# Nanobody mutants against thiamine-monophosphate kinase

Target, thiamine-monophosphate kinase (ThiL) from Prochlorococcus marinus: MLKEENTQEILHDLGEQEILNRLRKYMDYGQIDDDTALIKSYKKELIINTDMLVEDVHFSEITTNPNHIGWKAVATNLSDLACSGLEEVIGITVGLSAPSSTPWSWVDGVYTGIKAALNKFGGKLLGGDCSNGKQKTLCITALGTKGPLNLHRSNARPGDYLITSGPHGLSRLGLSLLLSDPITKSINVPNLLKEHAIKAHQEPQPPIKALQTLLKCKPYAMPWNAAATDSSDGLLEAIESLCRSSNCTAVVDHKNLPKHADWPSGKQWNDWCLEGGEDFELVVSLPPNWAKAWLKAMPCTKAIGRMKEGPAKAMWSNGETIQKAMDTKFEHF

Starting binder, a 120-residue nanobody: QLQLVESGGGLVQAGGSLRLSCTASGFEYDMGWFRQGPGKEREFVASIATSGGSTYYADSVKGRFTISRDNAKNTLYLQMNSLKSEDTAVYYCAAVWNFATTEPREYNYWGKGTRVTVSS

The predicted pose of the binder on its target:
Amino acid sequence: MLKEENTQEILHDLGEQEILNRLRKYMDYGQIDDDTALIKSYKKELIINTDMLVEDVHFSEITTNPNHIGWKAVATNLSDLACSGLEEVIGITVGLSAPSSTPWSWVDGVYTGIKAALNKFGGKLLGGDCSNGKQKTLCITALGTKGPLNLHRSNARPGDYLITSGPHGLSRLGLSLLLSDPITKSINVPNLLKEHAIKAHQEPQPPIKALQTLLKCKPYAMPWNAAATDSSDGLLEAIESLCRSSNCTAVVDHKNLPKHADWPSGKQWNDWCLEGGEDFELVVSLPPNWAKAWLKAMPCTKAIGRMKEGPAKAMWSNGETIQKAMDTKFEHF
Amino acid sequence: QLQLVESGGGLVQAGGSLRLSCTASGFEYDMGWFRQGPGKEREFVASIATSGGSTYYADSVKGRFTISRDNAKNTLYLQMNSLKSEDTAVYYCAAVWNFATTEPREYNYWGKGTRVTVSS
Repeated sequence: MLKEENTQEILHDLGEQEILNRLRKYMDYGQIDDDTALIKSYKKELIINTDMLVEDVHFSEITTNPNHIGWKAVATNLSDLACSGLEEVIGITVGLSAPSSTPWSWVDGVYTGIKAALNKFGGKLLGGDCSNGKQKTLCITALGTKGPLNLHRSNARPGDYLITSGPHGLSRLGLSLLLSDPITKSINVPNLLKEHAIKAHQEPQPPIKALQTLLKCKPYAMPWNAAATDSSDGLLEAIESLCRSSNCTAVVDHKNLPKHADWPSGKQWNDWCLEGGEDFELVVSLPPNWAKAWLKAMPCTKAIGRMKEGPAKAMWSNGETIQKAMDTKFEHF
Repeated sequence: QLQLVESGGGLVQAGGSLRLSCTASGFEYDMGWFRQGPGKEREFVASIATSGGSTYYADSVKGRFTISRDNAKNTLYLQMNSLKSEDTAVYYCAAVWNFATTEPREYNYWGKGTRVTVSS
């Protein structure tokens, strides 16, 4: 059991002015004292996204610490921007709601994780607000410039390659390892796979580098259009979303599932690869010449199937419809 | 091209303490310390995630060594306490864009190393 700091400063005892004073180090000079942030005029289109992270819905202190929570909040927002063709991160705002009994160290850890992710992926902390509330909640709005790629789920065409930007199932395995689930104890999971899985769960990487490489690999005469979506709700859901939006069939080969090199064999492990969620990768449908260039330029990518004419659904190469094995559809209401 | 420079190595008596530093030209990486003793392969010592929230230690150093990072100064630290003669090695700072692991082959950038000698 981790030792808690039972005598730590809490938000109630610090008060709003002292909390603001301590948060100054995470922002540009003077920004915390302003009600708004000035954004320079851009010649390019802007894209904006808002995500909420709620205690016991999107994070748990059993599996993550405050630094992880702050990092994840930024990474999830940036993943959404990347799937829309992000060029440059401008910045974020942070709404934080927490009980007055919350230790300052928790808030400080969250902002440390936020700042670390921004330093890595770009952008500034532009501002935000703090409020007393019963449940720890983060609301992050992220702003960026849109690059030249027109990424849309409806852009898939028969004959395209279906490609993922990275392996899938890692975050789901990481969660199970952190919770000590029986399935992870009954199989000897290799140490390197454990390390990758836990880190993928606690410190997800948004697919910004994959997006940048995709742009660089575009054949000169090819249109700026590509089909893409993210896999945060699971790889199968991402594939089905492409199929629905493009009125195409996706044909997937079992042997081409985007698995970690040490991924175990078996139905459970295939199910996690397809349906695990929170993998924050691009799932892309590309014409063959662009696909081959991207696969060559970025080794973590994998061609998992082909898009074909047919009904809007995902199928195995043997013709069977891919069936959901996990009853994992998340709904807030 | 990321540049990594270690410092703080030297001679110390068994039971003593030493703090290694690694200054980096950029600091948006997961970072680790590795060491190579005489006639041995390079081995994992400790790692720390970019966020600062995840630290990992080899069993041989757990409880004696502490890894930390100061993102404002682009500096990685290794505080080594209760040093033993078997801790004698060249210590290397390493960095990787994605995930720090115990496997040296997964790290993209390496310092030149700093020598630590623990005398009995």

The site is mostly helical. One part includes target Asn65, Asn67, His68, Trp71 and Lys120, and the other runs from Leu192 through His196 and Lys199 to a loop bearing Glu203 and Gln205. Numbering is sequential along each chain and follows no antibody scheme. All structures and binding outcomes here come from computation, not experiment. Each mutant is made from the reference, the best design so far, which is initially the starting binder.

Mutant 1. Against the reference, G53S with E103T is predicted to make a poorer binder. Binder Gly53 has a backbone hydrogen bond to target Asn65, while binder Glu103 only grazes target Leu192. The mutant cannot be placed reliably on the target. Glycine may allow a backbone shape that serine disfavors, but the two mutations are not tested separately.

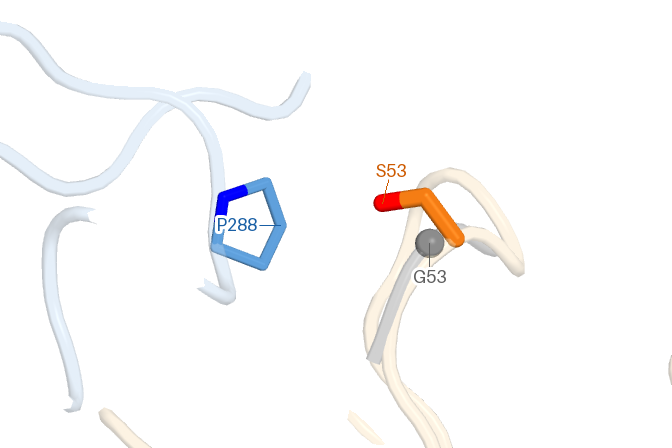
G53S with target Pro288, the reference overlaid on the mutant's pose; close-ups show the old side chain in gray, the new in orange and target residues in blue. Each close-up shows one of several predicted models, with close polar atoms joined by dashes; the text follows the consensus of the predictions, so the two can differ.

Mutant 2. F99Y with E106I is expected to weaken the complex with the target. Binder Phe99 rests against target Lys199, Ala200 and Gln205, and binder Glu106 touches target Leu192 and hydrogen-bonds to His196. Isoleucine cannot keep that side-chain bond, and tyrosine adds a hydroxyl that needs room and a partner. Either could matter, and the mutant's pose is too uncertain to tell.

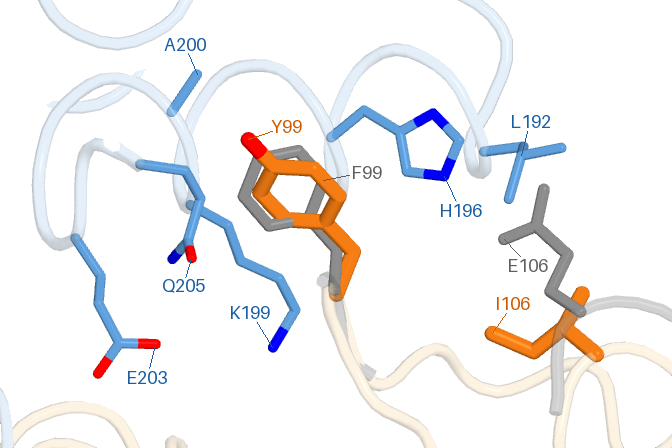
F99Y and E106I with target Leu192, His196, Lys199, Ala200, Glu203 and Gln205.

Mutant 3. F99W with A100S is expected to improve binding. Binder Trp99 keeps contact with target Lys199 and Ala200 and reaches His196, while target Gln205 now meets binder Asn98 instead. Binder Ser51 gains a backbone hydrogen bond to target Glu203. In exchange, binder position 100 loses its backbone bond to target Lys199, and binder Tyr56 and Glu106 lose their contacts with target Lys199 and Leu192, respectively. The larger ring plausibly covers the helix better, though its effect is not isolated. Both mutations enter the reference.

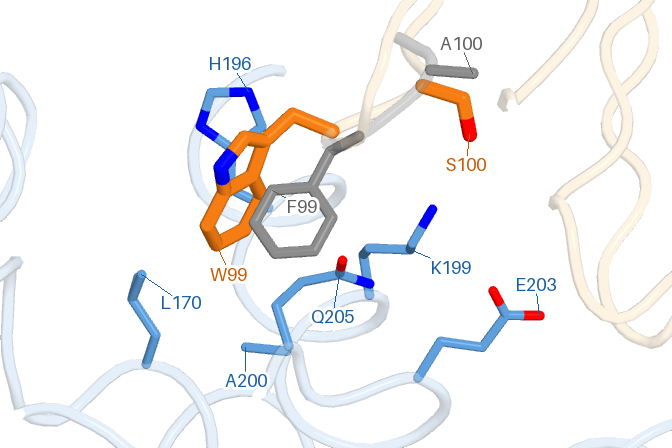
F99W and A100S with target Leu170, His196, Lys199, Ala200, Glu203 and Gln205.

Mutant 4. Against the reference, Y56V with E106D is predicted to make a much poorer binder. Binder Tyr56 only brushes target Ile198 in the reference, whereas binder Glu106 hydrogen-bonds to target His196. Aspartate keeps the charge but is one carbon shorter, so it may fall short of the histidine. No dependable pose emerges, and losing the tyrosine ring could also contribute.

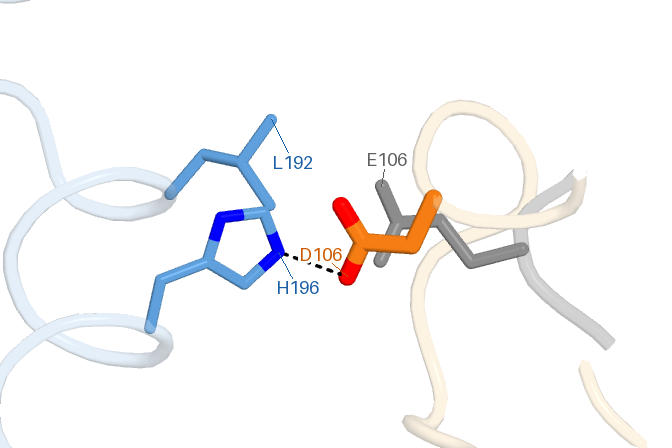
E106D with target Leu192 and His196.

Mutant 5. W99F with E106Q is expected to weaken the complex greatly. The mutations shrink the binder ring lying against target His196, Lys199 and Ala200 and remove the charge from the binder side chain bonded to that histidine. Disturbing both contacts with His196 may be the cost, but the mutant has no trustworthy placement to confirm it.

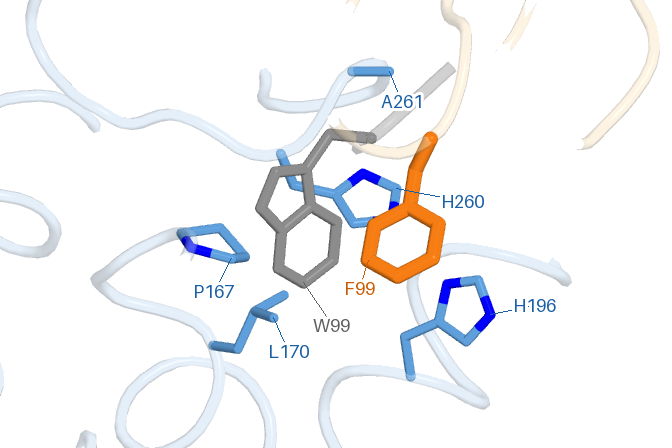
W99F, with the reference overlaid on the mutant's pose, and target Pro167, Leu170, His196, His260 and Ala261.

Mutant 6. W99F with E103Q is expected to weaken binding severely, and the pose is again unresolved. Binder Glu106 is retained this time, and binder Glu103 has no persistent target contact to lose. Suspicion therefore falls on the loss of tryptophan from the target helix, although an indirect effect of the charge change remains possible.

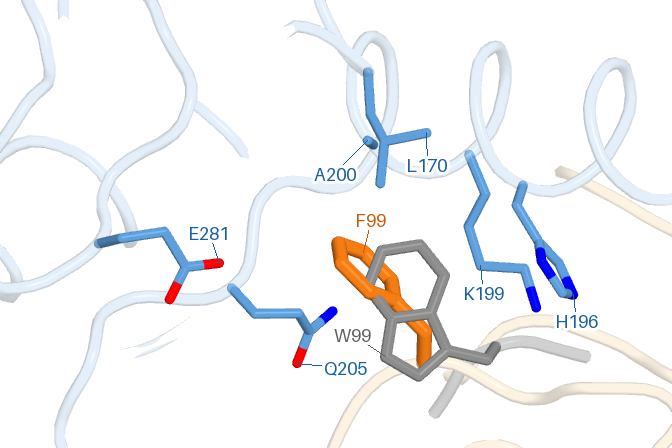
W99F with target Leu170, His196, Lys199, Ala200, Gln205 and Glu281.

Mutant 7. Against the reference, T50I with T102M is predicted to make a far poorer binder. Binder Thr50 sits against target Trp71, and binder Thr102 hydrogen-bonds to target Glu195 through both backbone and side chain. Methionine lacks the hydroxyl for the side-chain bond, and isoleucine may crowd Trp71. Without a reliable model of this complex, both explanations stay open.

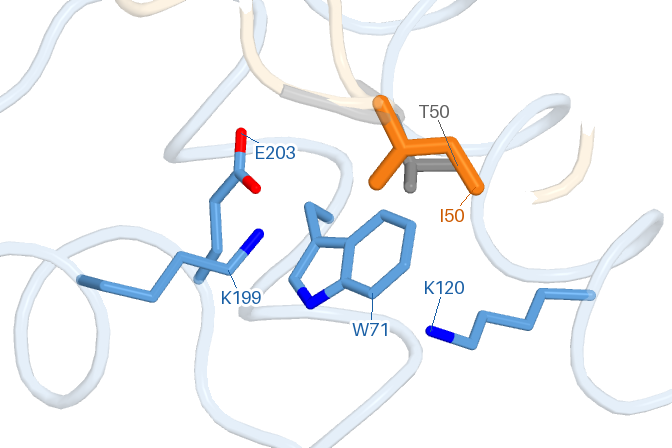
T50I with target Trp71, Lys120, Lys199 and Glu203.

Mutant 8. T50V with N98Q is expected to strengthen the complex greatly. Both positions keep their partners: binder Val50 lies against target Trp71, and binder Gln98 against target Gln205. Nearby, binder Trp99 gains a hydrogen bond to the backbone of target Glu203, and target Lys199 regains its contact with binder Tyr56 and its backbone bond with binder position 100. Binder Ser51 loses its packing against target Glu203, and binder Ser54 a bond to target Gln202. Valine replaces threonine's hydroxyl with a methyl at nearly the same size, which may suit an aromatic neighbor, and the longer glutamine may let the loop settle. Neither can be credited alone, and both enter the reference.

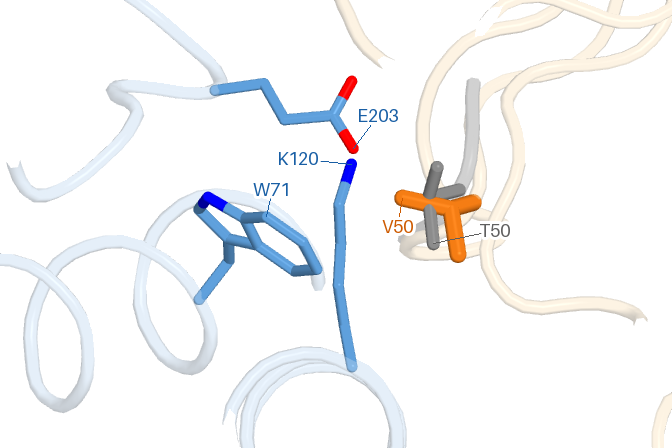
T50V with target Trp71, Lys120 and Glu203.

Mutant 9. S54H is expected to weaken binding sharply. Binder Ser54 hydrogen-bonds to target His68, and with histidine in its place the binder finds no well-defined pose. The ring is probably too bulky to make the bond from where the small hydroxyl does.

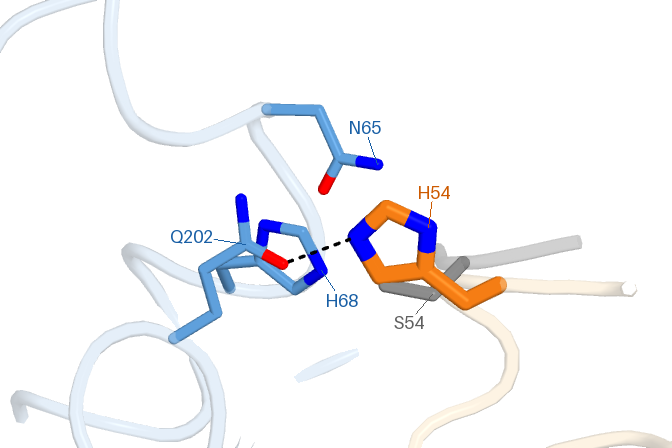
S54H with target Asn65, His68 and Gln202.

Mutant 10. Against the reference, A49G is predicted to leave binding about unchanged. Binder Ala49 makes only glancing contact with target Glu203, and glycine is similarly marginal beside target Lys199 and Glu203. Changes elsewhere appear to cancel. Among them, binder Ser51 gains packing and Ser54 bonds to target Gln202, while binder Tyr56 and Ser100 lose interactions with target Lys199. The reference keeps alanine.

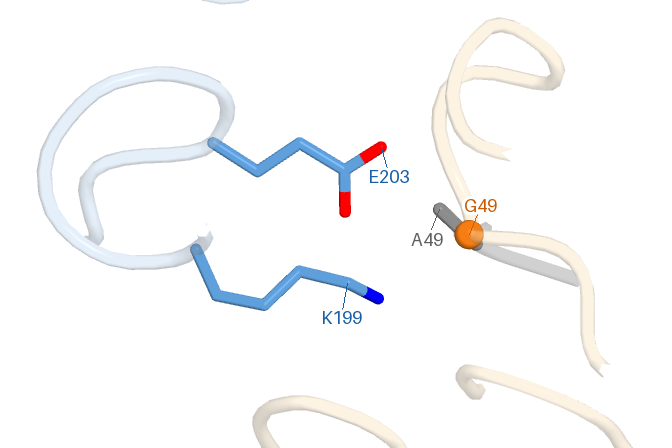
A49G with target Lys199 and Glu203.

Mutant 11. W99Y is expected to weaken the complex greatly, leaving its arrangement uncertain. In the reference, binder Trp99 spans target Leu170, His196, Lys199, Ala200 and Gln205 and hydrogen-bonds to the backbone of Glu203. This mutation isolates the position. Tyrosine is also aromatic and can donate a hydrogen bond, so the preference likely reflects the breadth of the indole ring and the placement of its NH.

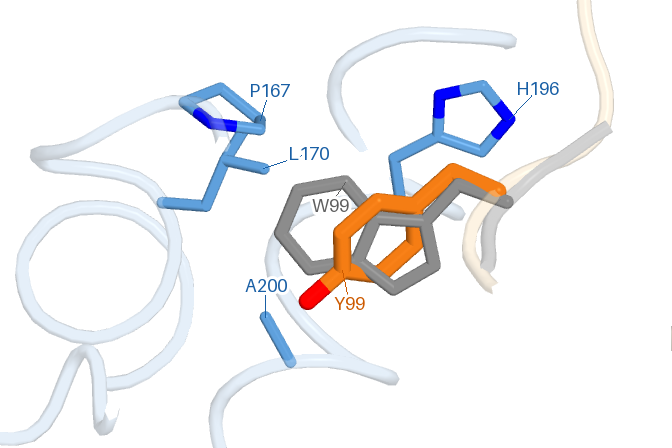
W99Y, with the reference overlaid on the mutant's pose, and target Pro167, Leu170, His196 and Ala200.

Mutant 12. A49S is expected to improve binding. Where alanine scarcely reaches target Glu203, binder Ser49 forms a hydrogen bond to it. The hydroxyl offers the carboxylate a donor with little extra bulk, which probably explains the gain. The mutation enters the reference.

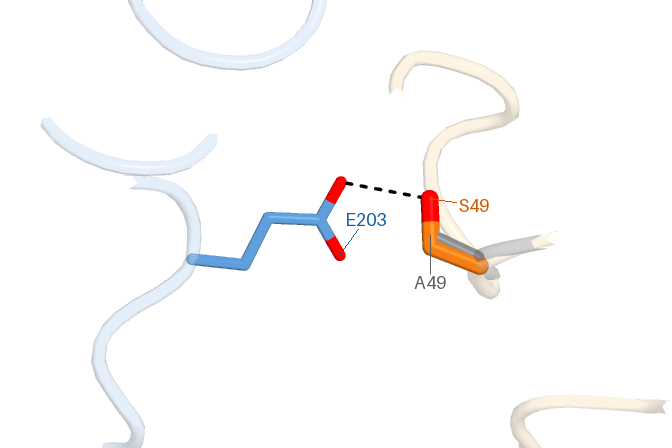
A49S with target Glu203.

Mutant 13. Against the reference, S49R with W99E is predicted to make a much poorer binder, with no credible pose. Arginine could in principle pair with target Glu203, but it may be too long for the space binder Ser49 occupies. Glutamate at binder position 99 removes the ring from the target helix and, when charged, cannot donate the bond to the backbone of Glu203. Either mutation could be responsible.

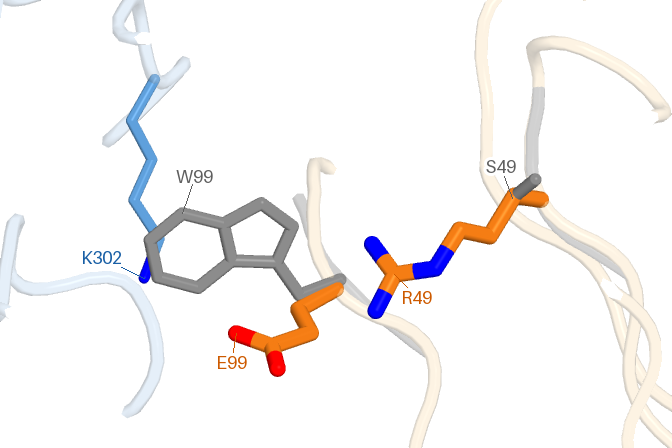
S49R and W99E, with the reference overlaid on the mutant's pose, and target Lys302.

Mutant 14. S49E with Q98Y is expected to weaken the complex severely. Glutamate replaces the binder's Ser49 hydrogen bond to target Glu203 with a potentially repulsive charge, and tyrosine puts a rigid ring where binder Gln98 meets target Gln205. These explanations rest on the old contacts, since the new ones cannot be assigned with confidence.

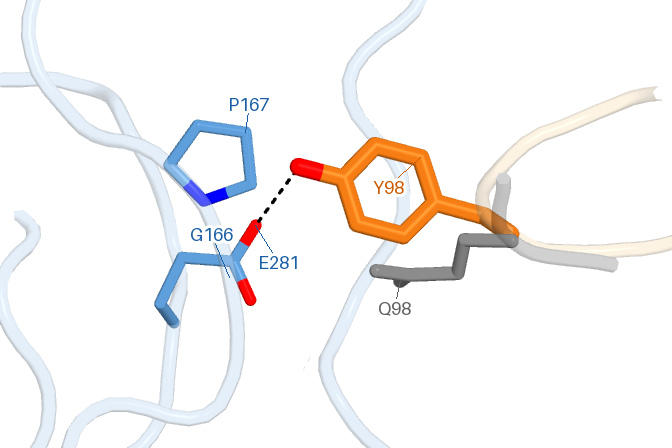
Q98Y, with the reference overlaid on the mutant's pose, and target Gly166, Pro167 and Glu281.

The best design is mutant 12, which carries A49S, T50V, N98Q, F99W and A100S. It is predicted to bind far better than the starting binder, and its interface is modelled with confidence.

Final sequence: QLQLVESGGGLVQAGGSLRLSCTASGFEYDMGWFRQGPGKEREFVASISVSGGSTYYADSVKGRFTISRDNAKNTLYLQMNSLKSEDTAVYYCAAVWQWSTTEPREYNYWGKGTRVTVSS

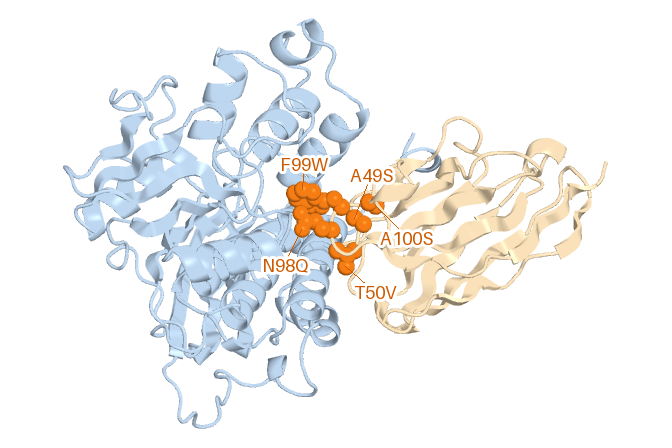
The whole final complex, with the target in pale blue, the binder in pale orange and side chains that differ from the start as orange spheres.

The predictions favor tryptophan at binder position 99, covering target His196, Lys199, Ala200 and Gln205 and bonding to the backbone of Glu203. They also favor small hydroxyl side chains at binder positions 49 and 54, facing target Glu203 and His68. Binder Val50 against target Trp71 and binder Gln98 against target Gln205 are favored as a pair. Binder Gly53, Thr102 and Glu106, which bond to target Asn65, Glu195 and His196, look worth keeping, though that evidence comes only from double mutants. Binder Ser100 bonds to target Lys199 but is never tested alone, and binder Ser51 and Trp97 carry contacts but are never varied.

The predictions argue against tyrosine at binder position 99 and histidine at 54. Less directly, they disfavor phenylalanine or an acid at 99, long charged side chains at 49, and replacements that give up the hydroxyl at 102 or the reach or charge of glutamate at 106.